# Designing a minibinder for the strands of a Nisaea Tat signal domain protein

A binding site built from β-strands poses an awkward chemical problem. When a few nonpolar side chains lie among acidic and basic ones, a partner must cover the former without stripping water from charges it cannot pair. Such is the site considered here, on the Tat pathway signal sequence domain protein from Nisaea, and the partner is an 89-residue minibinder. All structures and outcomes below are computed by a structure prediction model rather than measured, and real binding may differ.

Target sequence: MRFRRFPWTALAALTAIVLPLSAESADLADKRLLIELNKVEPAGADCRTTWVLNNATGMDLARLKLDLVAFDADGVVARRVGPELGPIKHEHTRVKLFDLKSIECGNVGRMLMNGVLACEIDGAEAVAPELCADSLETASRTDVPFTQ

Starting binder: GVKLPSDEAIEFASAAYDVYEKLKKKGGEDMLKGMFTVDVNNDLEEAEKIYNEMLEAIDKIVEDPEEAEEMKEELRKYYEKYKKEEEEQ

Backbone model:
């Protein structure tokens, strides 16, 4: 059966017309991986951190390992952790907790997402960490900033 | 879009993590692999699986039965609160 008289090149032109709606925030929000520092609380000598991960990328992540850096109140690197946050299915929200060892929450000045150490998508083997990093958005609901 | 976790979901996750840390300090790290992350996509089946796994881990790792019952009762309180709030949604 021949394709109808509607060539794919005309379809490609129609998609190009749709793309100029560059509301940057709206486009990024549709394809983002949100990681939110949701709570910090004392845990003995440690600072317990609660993280909310929201996978709105449309892809199931088999692995998501981040390089996180905690700075103390003087701006000096105090802790560095590499948590494995996956797996996380698309349209799922996951809550993860870990303790920053031997630092009081009041002495955590900020958290830095320093990079993506590993990112694997189900059904797509060769995903470079940069692809996940480009989709990644950071937020904090606490007094401790969390940025990239 | 995607649902945000309720306050009760966060409280259950925190209670589960507190149990996890106590069990890890008692030398139960191997039994606890895969239990320190709580998926709270408002999916009670997953929360129930995690809750039951932690009850089992408490019974296997905590030697003092009074301490074990205390830990399980605390975890149960937060799990039941989360379950109740989700069922009313």
């Amino acid at each position: 059966m021949r394709f109808r008289r509607f060539p794919w090149t005309a379809l490609a032109a129609l998609t190009a017309i749709v793309l100029p709606l560059s509301a940057e925030s709206a486009d990024l929000a549709d394809k983002r991986l949100l990681i939110e520092l949701n709570k910090v609380e004392p845990a003995g000598a440690d600072c317990r951190t609660t993280w909310v991960l929201n996978n709105a990328t449309g892809m199931d992540l088999a692995r998501l390992k981040l390089d996180l850096v905690a700075f103390d109140a003087d701006g000096v690197v105090a802790r560095r952790v590499g948590p494995e946050l996956g797996p996380i299915k698309h349209e799922h929200t996951r809550v993860k907790l870990f303790d920053l060892k031997s630092i009081e929450c009041g002495n955590v000045g900020r958290m830095l997402m320093n990079g993506v150490l590993a990112c694997e998508i189900d059904g797509a083997e060769a995903v470079a960490p940069e692809l996940c990093a480009d989709s990644l958005e950071t937020a904090s609901r606490t007094d401790v900033p969390f940025t990239q | 879009g995607v649902k945000l976790p309720s306050d009760e979901a966060i409280e259950f996750a925190s209670a589960a993590y507190d149990v996890y840390e106590k069990l890890k300090k008692k030398g139960g790290e191997d039994m606890l692999k895969g239990m320190f992350t709580v998926d709270v996509n408002n999916d009670l089946e997953e929360a129930e699986k995690i809750y039951n796994e932690m009850l089992e881990a408490i019974d296997k790792i905590v030697e003092d039965p009074e301490e074990a019952e205390e830990m399980k009762e605390e975890l149960r309180k937060y799990y039941e609160k989360y379950k109740k709030e989700e069922e009313e949604q």

Each step alters the working design, the best one so far. Changed residues always belong to the binder.

## Helix 1 and the loop along target residues 92 to 96

The first step is Pro5Glu/Ser14His/Phe36Leu. Pro5 rests on the target's Val52, Thr93 and Val95, while Ser14 and Phe36 only graze the target. Modelled in complex, this variant seems a weaker binder, and it is dropped. It has no reliable placement. Putting a charge against two valines is a plausible cause, but the three changes cannot be separated.

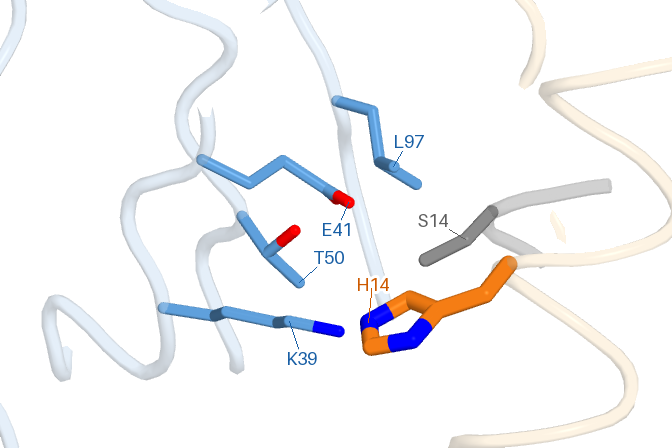
Ser14His near target Lys39, Glu41, Thr50 and Leu97, with the old side chain gray, the new one orange and target residues blue. Throughout, dashed lines are the polar contacts of just the one model drawn; the description keeps to bonds found in a majority of the models.

Thr37Ser removes a methyl group from a loop residue lying against target Lys96. The computed result is tighter binding, and this becomes the working design. The pose shifts, and Ser37 keeps the Lys96 contact while touching and hydrogen bonding to target Arg94. The unbranched side chain probably orients its hydroxyl more freely.

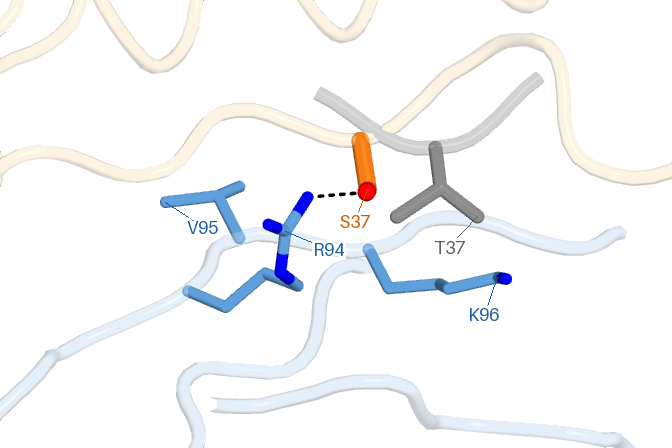
Thr37Ser with target Arg94, Val95 and Lys96.

Next comes Glu21Ile/Asp39Gly/Asn41Met. Glu21 pairs with target Lys101 but lies near the like charge of Asp99. Asp39 bonds to target His92 and Arg94, and Asn41 lies on His92 while hydrogen bonding to the Thr93 backbone. With these changes applied, predicted binding is reduced, and they are discarded. In a shifted pose, Ile21 and Gly39 make only glancing contacts and Met41 leans on Thr93. The binder's Asn42 picks up target His92 and the Glu91 backbone, apparently too little to replace the lost polar bonds.

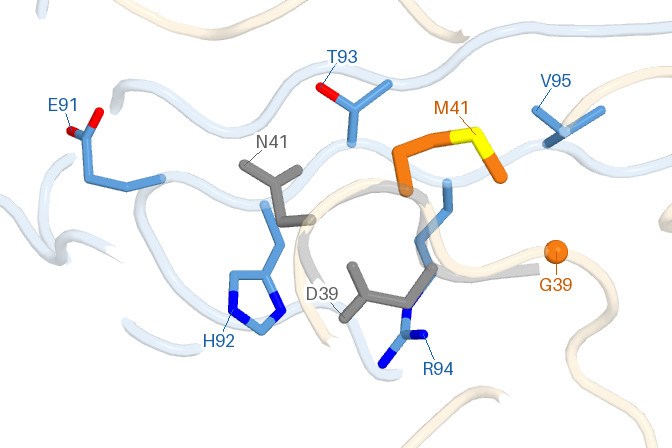
Asn41Met and Asp39Gly with target residues Glu91 through Val95.

## Helix 1 beside target Arg48 and Asp99

Tyr17Met/Val38His alters both helix and loop. Tyr17 lies against the target's Arg48, Leu97, Phe98 and Asp99 and hydrogen bonds to the Asp99 backbone, while Val38 pairs backbone to backbone with target Val95. If we introduce both changes, we should expect much looser binding, so neither is kept. The model cannot settle on a complex. Methionine lacks both ring and hydroxyl, although His38 may share the blame.

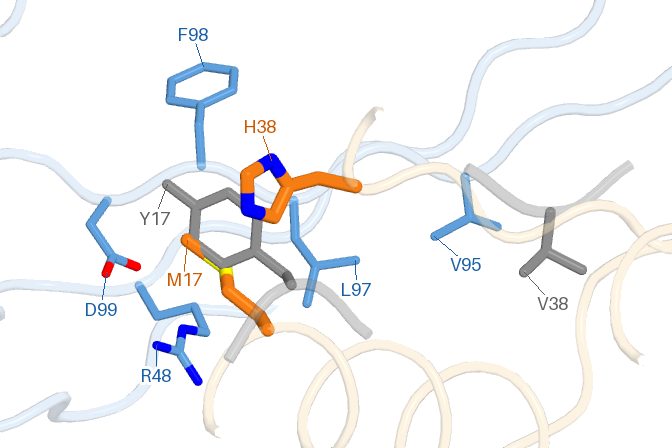
Tyr17Met and Val38His with target Arg48, Val95, Leu97, Phe98 and Asp99.

Ser14Asn/Ala16Leu/Glu21Lys stays within helix 1. Ser14 skims target Glu41, Arg48 and Leu97, Ala16 makes no lasting contact, and Glu21 still sits by Asp99 and Lys101. Per the model, the combination probably boosts affinity, and all three changes are carried forward. Asn14 hydrogen bonds to Arg48 and settles on Leu97, while Leu16 remains out of contact. Lys21 forms salt bridges with target Asp46 and Asp99, despite nearby Arg48. Longer reach at 14 and reversed charge at 21 may both help.

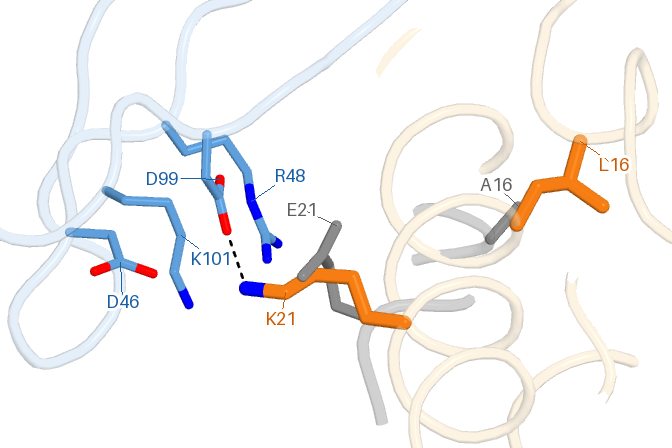
Glu21Lys and Ala16Leu with target Asp46, Arg48, Asp99 and Lys101.

## Backbone contacts with target Thr93 and Val95

In Lys3Glu/Phe36Met/Asp39Gly, the outgoing Lys3 makes a backbone hydrogen bond to target Thr93, Phe36 brushes Lys96 and Leu97, and Asp39 holds His92 and Arg94. The predicted verdict is a greatly impaired binder, which is set aside. Glu3 keeps the backbone bond, but Gly39 loses the aspartate's interactions, Ser37 lets go of Arg94, and Val38 no longer pairs with Val95. A flexible glycine may loosen this whole stretch, though it is not tested alone.

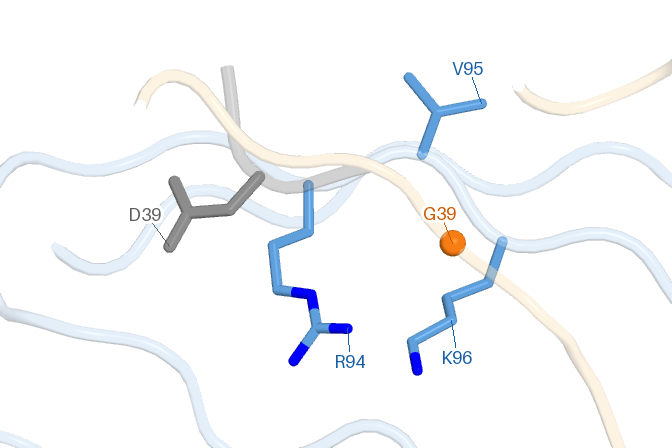
Asp39Gly with target Arg94, Val95 and Lys96, the old binder superposed on the new pose.

Ile10Val/Phe36Ser/Val38Leu replaces two residues that touch the target only lightly, along with the valine paired to target Val95. In the modelled complex it seems no different as a binder, and the working design stands. Val10 and Ser36 remain marginal, and Leu38 preserves the pairing. Because that bond uses main-chain atoms, another aliphatic side chain can evidently support it.

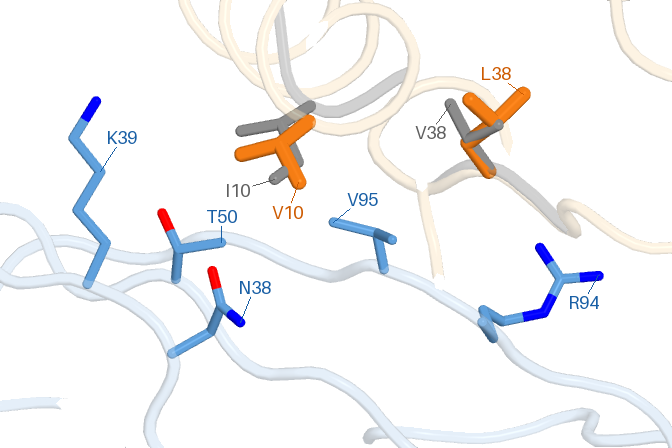
Val38Leu and Ile10Val with target Asn38, Lys39, Thr50, Arg94 and Val95.

## The surface from target Arg94 to Asp99

Pro5Leu/Ala13Met/Tyr17Asp changes the proline on target Val52 and Val95, the alanine on Val95, and the tyrosine spanning Leu97 to Asp99. The calculation gives far weaker binding, and the variant is abandoned. No dependable pose emerges. Larger residues could crowd Val95, and aspartate cannot cover the tyrosine's surface.

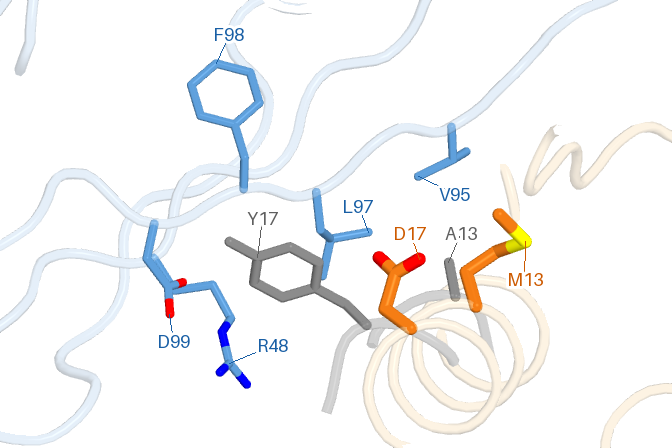
Tyr17Asp and Ala13Met with target Arg48, Val95, Leu97, Phe98 and Asp99.

Tyr17Glu changes only that tyrosine, with its ring contacts and its bond to the target's Asp99 backbone. With it applied, binding is predicted to fall sharply, so Tyr17 stays. This change alone leaves the model unable to place the binder with confidence. Glutamate might in principle pair with target Arg48, but it gives up the aromatic surface and hydrogen bond donor, and would bring negative charge toward Asp99.

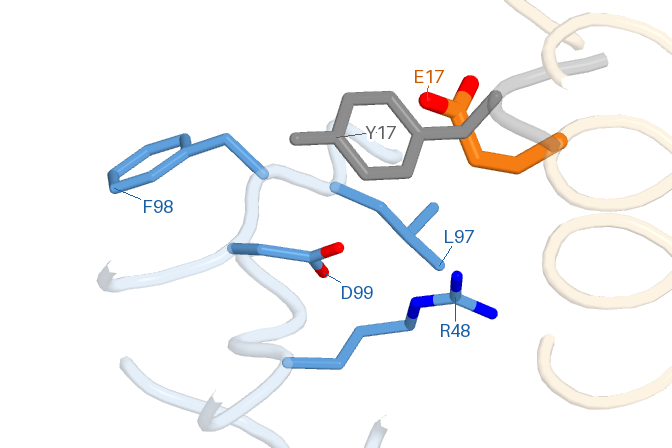
Tyr17Glu with target Arg48, Leu97, Phe98 and Asp99.

Ser37Thr returns a methyl group to the residue that touches target Lys96 and hydrogen bonds to Arg94. If we make this change, the model leads us to expect looser binding, and serine is retained. Thr37 touches both target residues but lacks the hydrogen bond. The two single changes at this position agree, suggesting that branching hinders the hydroxyl.

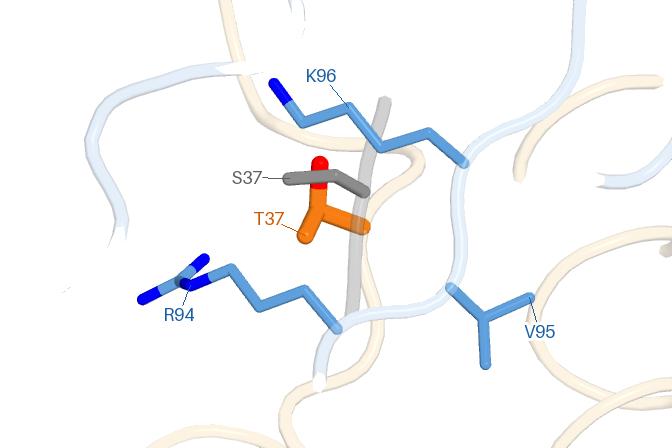
Ser37Thr with target Arg94, Val95 and Lys96.

Ile10Gln/Ala13Gly/Tyr17Phe replaces a lightly contacting isoleucine, the methyl group on target Val95, and the hydroxyl near the Asp99 backbone. According to the model, it probably lowers affinity greatly, and it is not adopted. The binder's position becomes uncertain. The missing hydroxyl may matter, but glycine also removes packing and tends to destabilize helices, so phenylalanine cannot be judged separately.

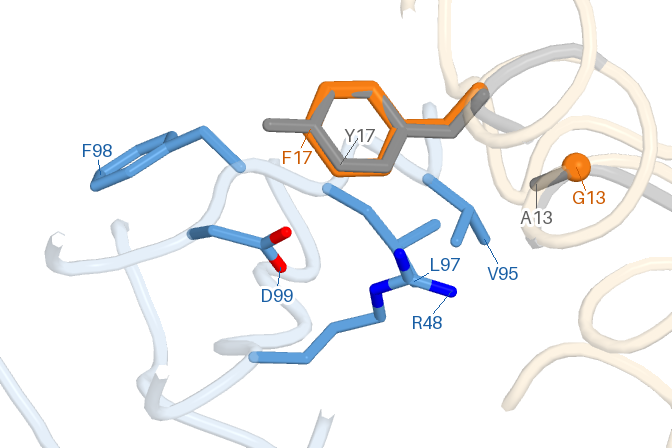
Tyr17Phe and Ala13Gly with target Arg48, Val95, Leu97, Phe98 and Asp99, the variant superposed on the earlier pose.

## The loop around binder position 36

Phe36Ala/Asp39Leu removes a ring that skirts target Lys96 and Leu97 and the carboxylate bound to His92 and Arg94. The computed verdict is a severely impaired binder, and it goes no further. The binder adopts a different pose, in which the new residues merely graze the target around Val76 and Val77. Since a small serine is tolerated at 36 in an earlier combination, losing Asp39 is the likelier cause.

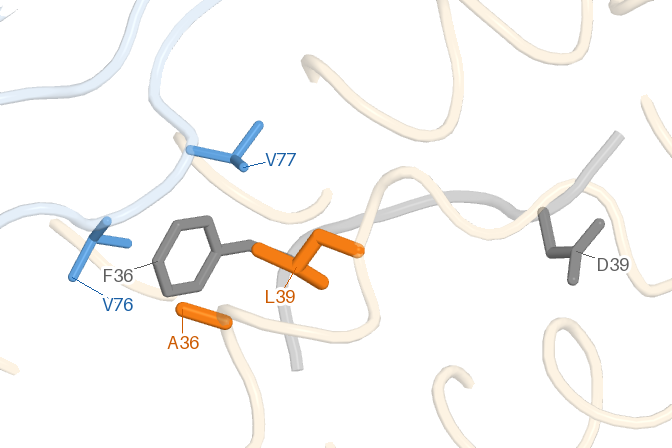
Asp39Leu and Phe36Ala with target Val76 and Val77, the old binder superposed on the new pose.

Gly34Asn/Phe36Tyr changes a glycine with no persistent contact and the same peripheral phenylalanine. Modelled with the target, the variant appears a stronger binder and becomes the working design. Asn34 just reaches target Gly86 and Pro87, and Tyr36 lies against Lys96. Either the added contact or a less flexible loop could account for the gain.

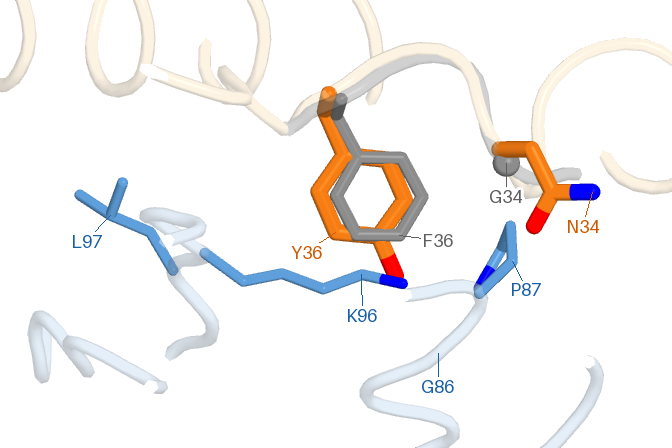
Phe36Tyr and Gly34Asn with target Gly86, Pro87, Lys96 and Leu97.

Glu11Lys/Tyr36Asn/Asp43Ser replaces that tyrosine on target Lys96 and two acids with no regular target contact. Tighter binding is computed, and the changes are kept. Asn36 scarcely meets Lys96, Lys11 and Ser43 still make no steady contact, and the binder's Glu46 loses a salt bridge to target Arg94. Asn34 now sits firmly on target Pro87, but the contacts do not clearly explain the improvement.

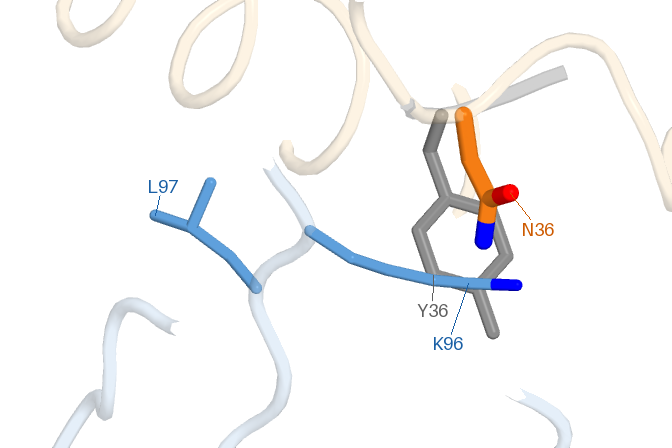
Tyr36Asn with target Lys96 and Leu97.

## Contacts near target His92 and Val95

Ala13Gly/Asn41Gln removes the methyl on target Val95 and lengthens the amide that lies on His92 and bonds to the Thr93 backbone. With both applied, binding is presumably much reduced, and the working design is unchanged. The model offers no trustworthy complex. A longer amide may overshoot its partner, or the glycine may weaken helix 1.

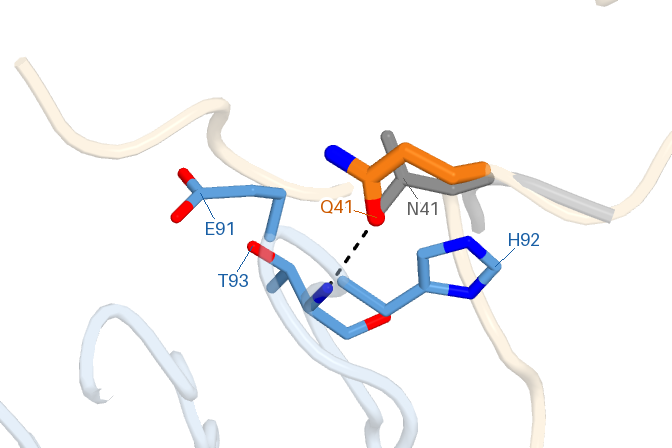
Asn41Gln with target Glu91, His92 and Thr93.

Ala13Gly/Asn14Asp/Asn41Glu alters the same two positions and also Asn14, which now hydrogen bonds to target Glu41 and Arg48. If we introduce these changes, the prediction is far looser binding, and they are rejected. Again no convincing pose is found. Carboxylates cannot donate hydrogen bonds as amides do, and Asp14 would face target Glu41. Ala13Gly recurs in several strongly disfavored variants, but always with other changes.

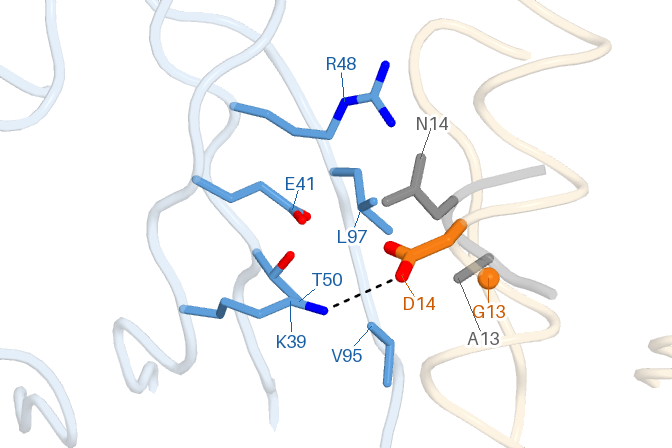
Asn14Asp and Ala13Gly with target Lys39, Glu41, Arg48, Thr50, Val95 and Leu97.

## What the site asks of a binder

The best design carries Glu11Lys/Ser14Asn/Ala16Leu/Glu21Lys/Gly34Asn/Phe36Asn/Thr37Ser/Asp43Ser. Its interface is modelled with confidence, and it is predicted to bind far better than the starting design.

Final binder: GVKLPSDEAIKFANALYDVYKKLKKKGGEDMLKNMNSVDVNNSLEEAEKIYNEMLEAIDKIVEDPEEAEEMKEELRKYYEKYKKEEEEQ

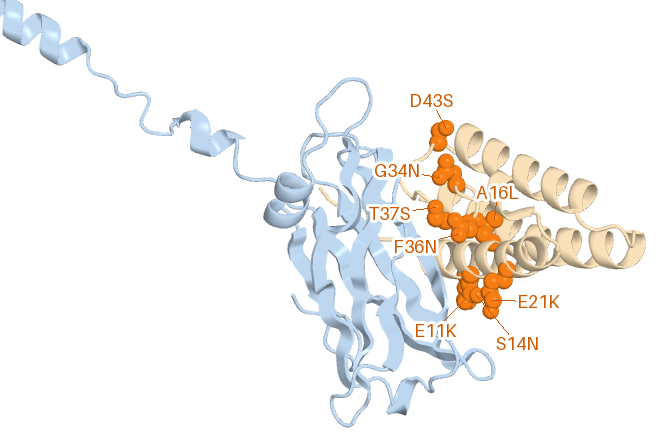
The final complex, with the target pale blue, the binder pale orange and side chains that differ from the start as orange spheres.

Along helix 1, the predictions favor tyrosine at 17, covering the target's Arg48 and Leu97 to Asp99 and bonding to the Asp99 backbone. Pro5 and Ala13 supply compact nonpolar contacts on target Val95. An amide at 14 suits target Glu41 and Arg48, Asp18 pairs with Arg48, and lysine at 21 complements Asp99.

In the loop, they favor serine at 37 for target Arg94, an aliphatic residue at 38 whose backbone pairs with Val95, and Asp39 and Asn41 beside His92 and Thr93. Asn34 adds contact with target Pro87, while position 36 needs no aromatic ring.

The clearest things to avoid, according to the model, are glutamate at 17 and threonine at 37, each tested alone. Other replacements of Tyr17, and any of Pro5, Ala13, Asp39 or Asn41, also appear only in disfavored variants, although that evidence comes from combined changes.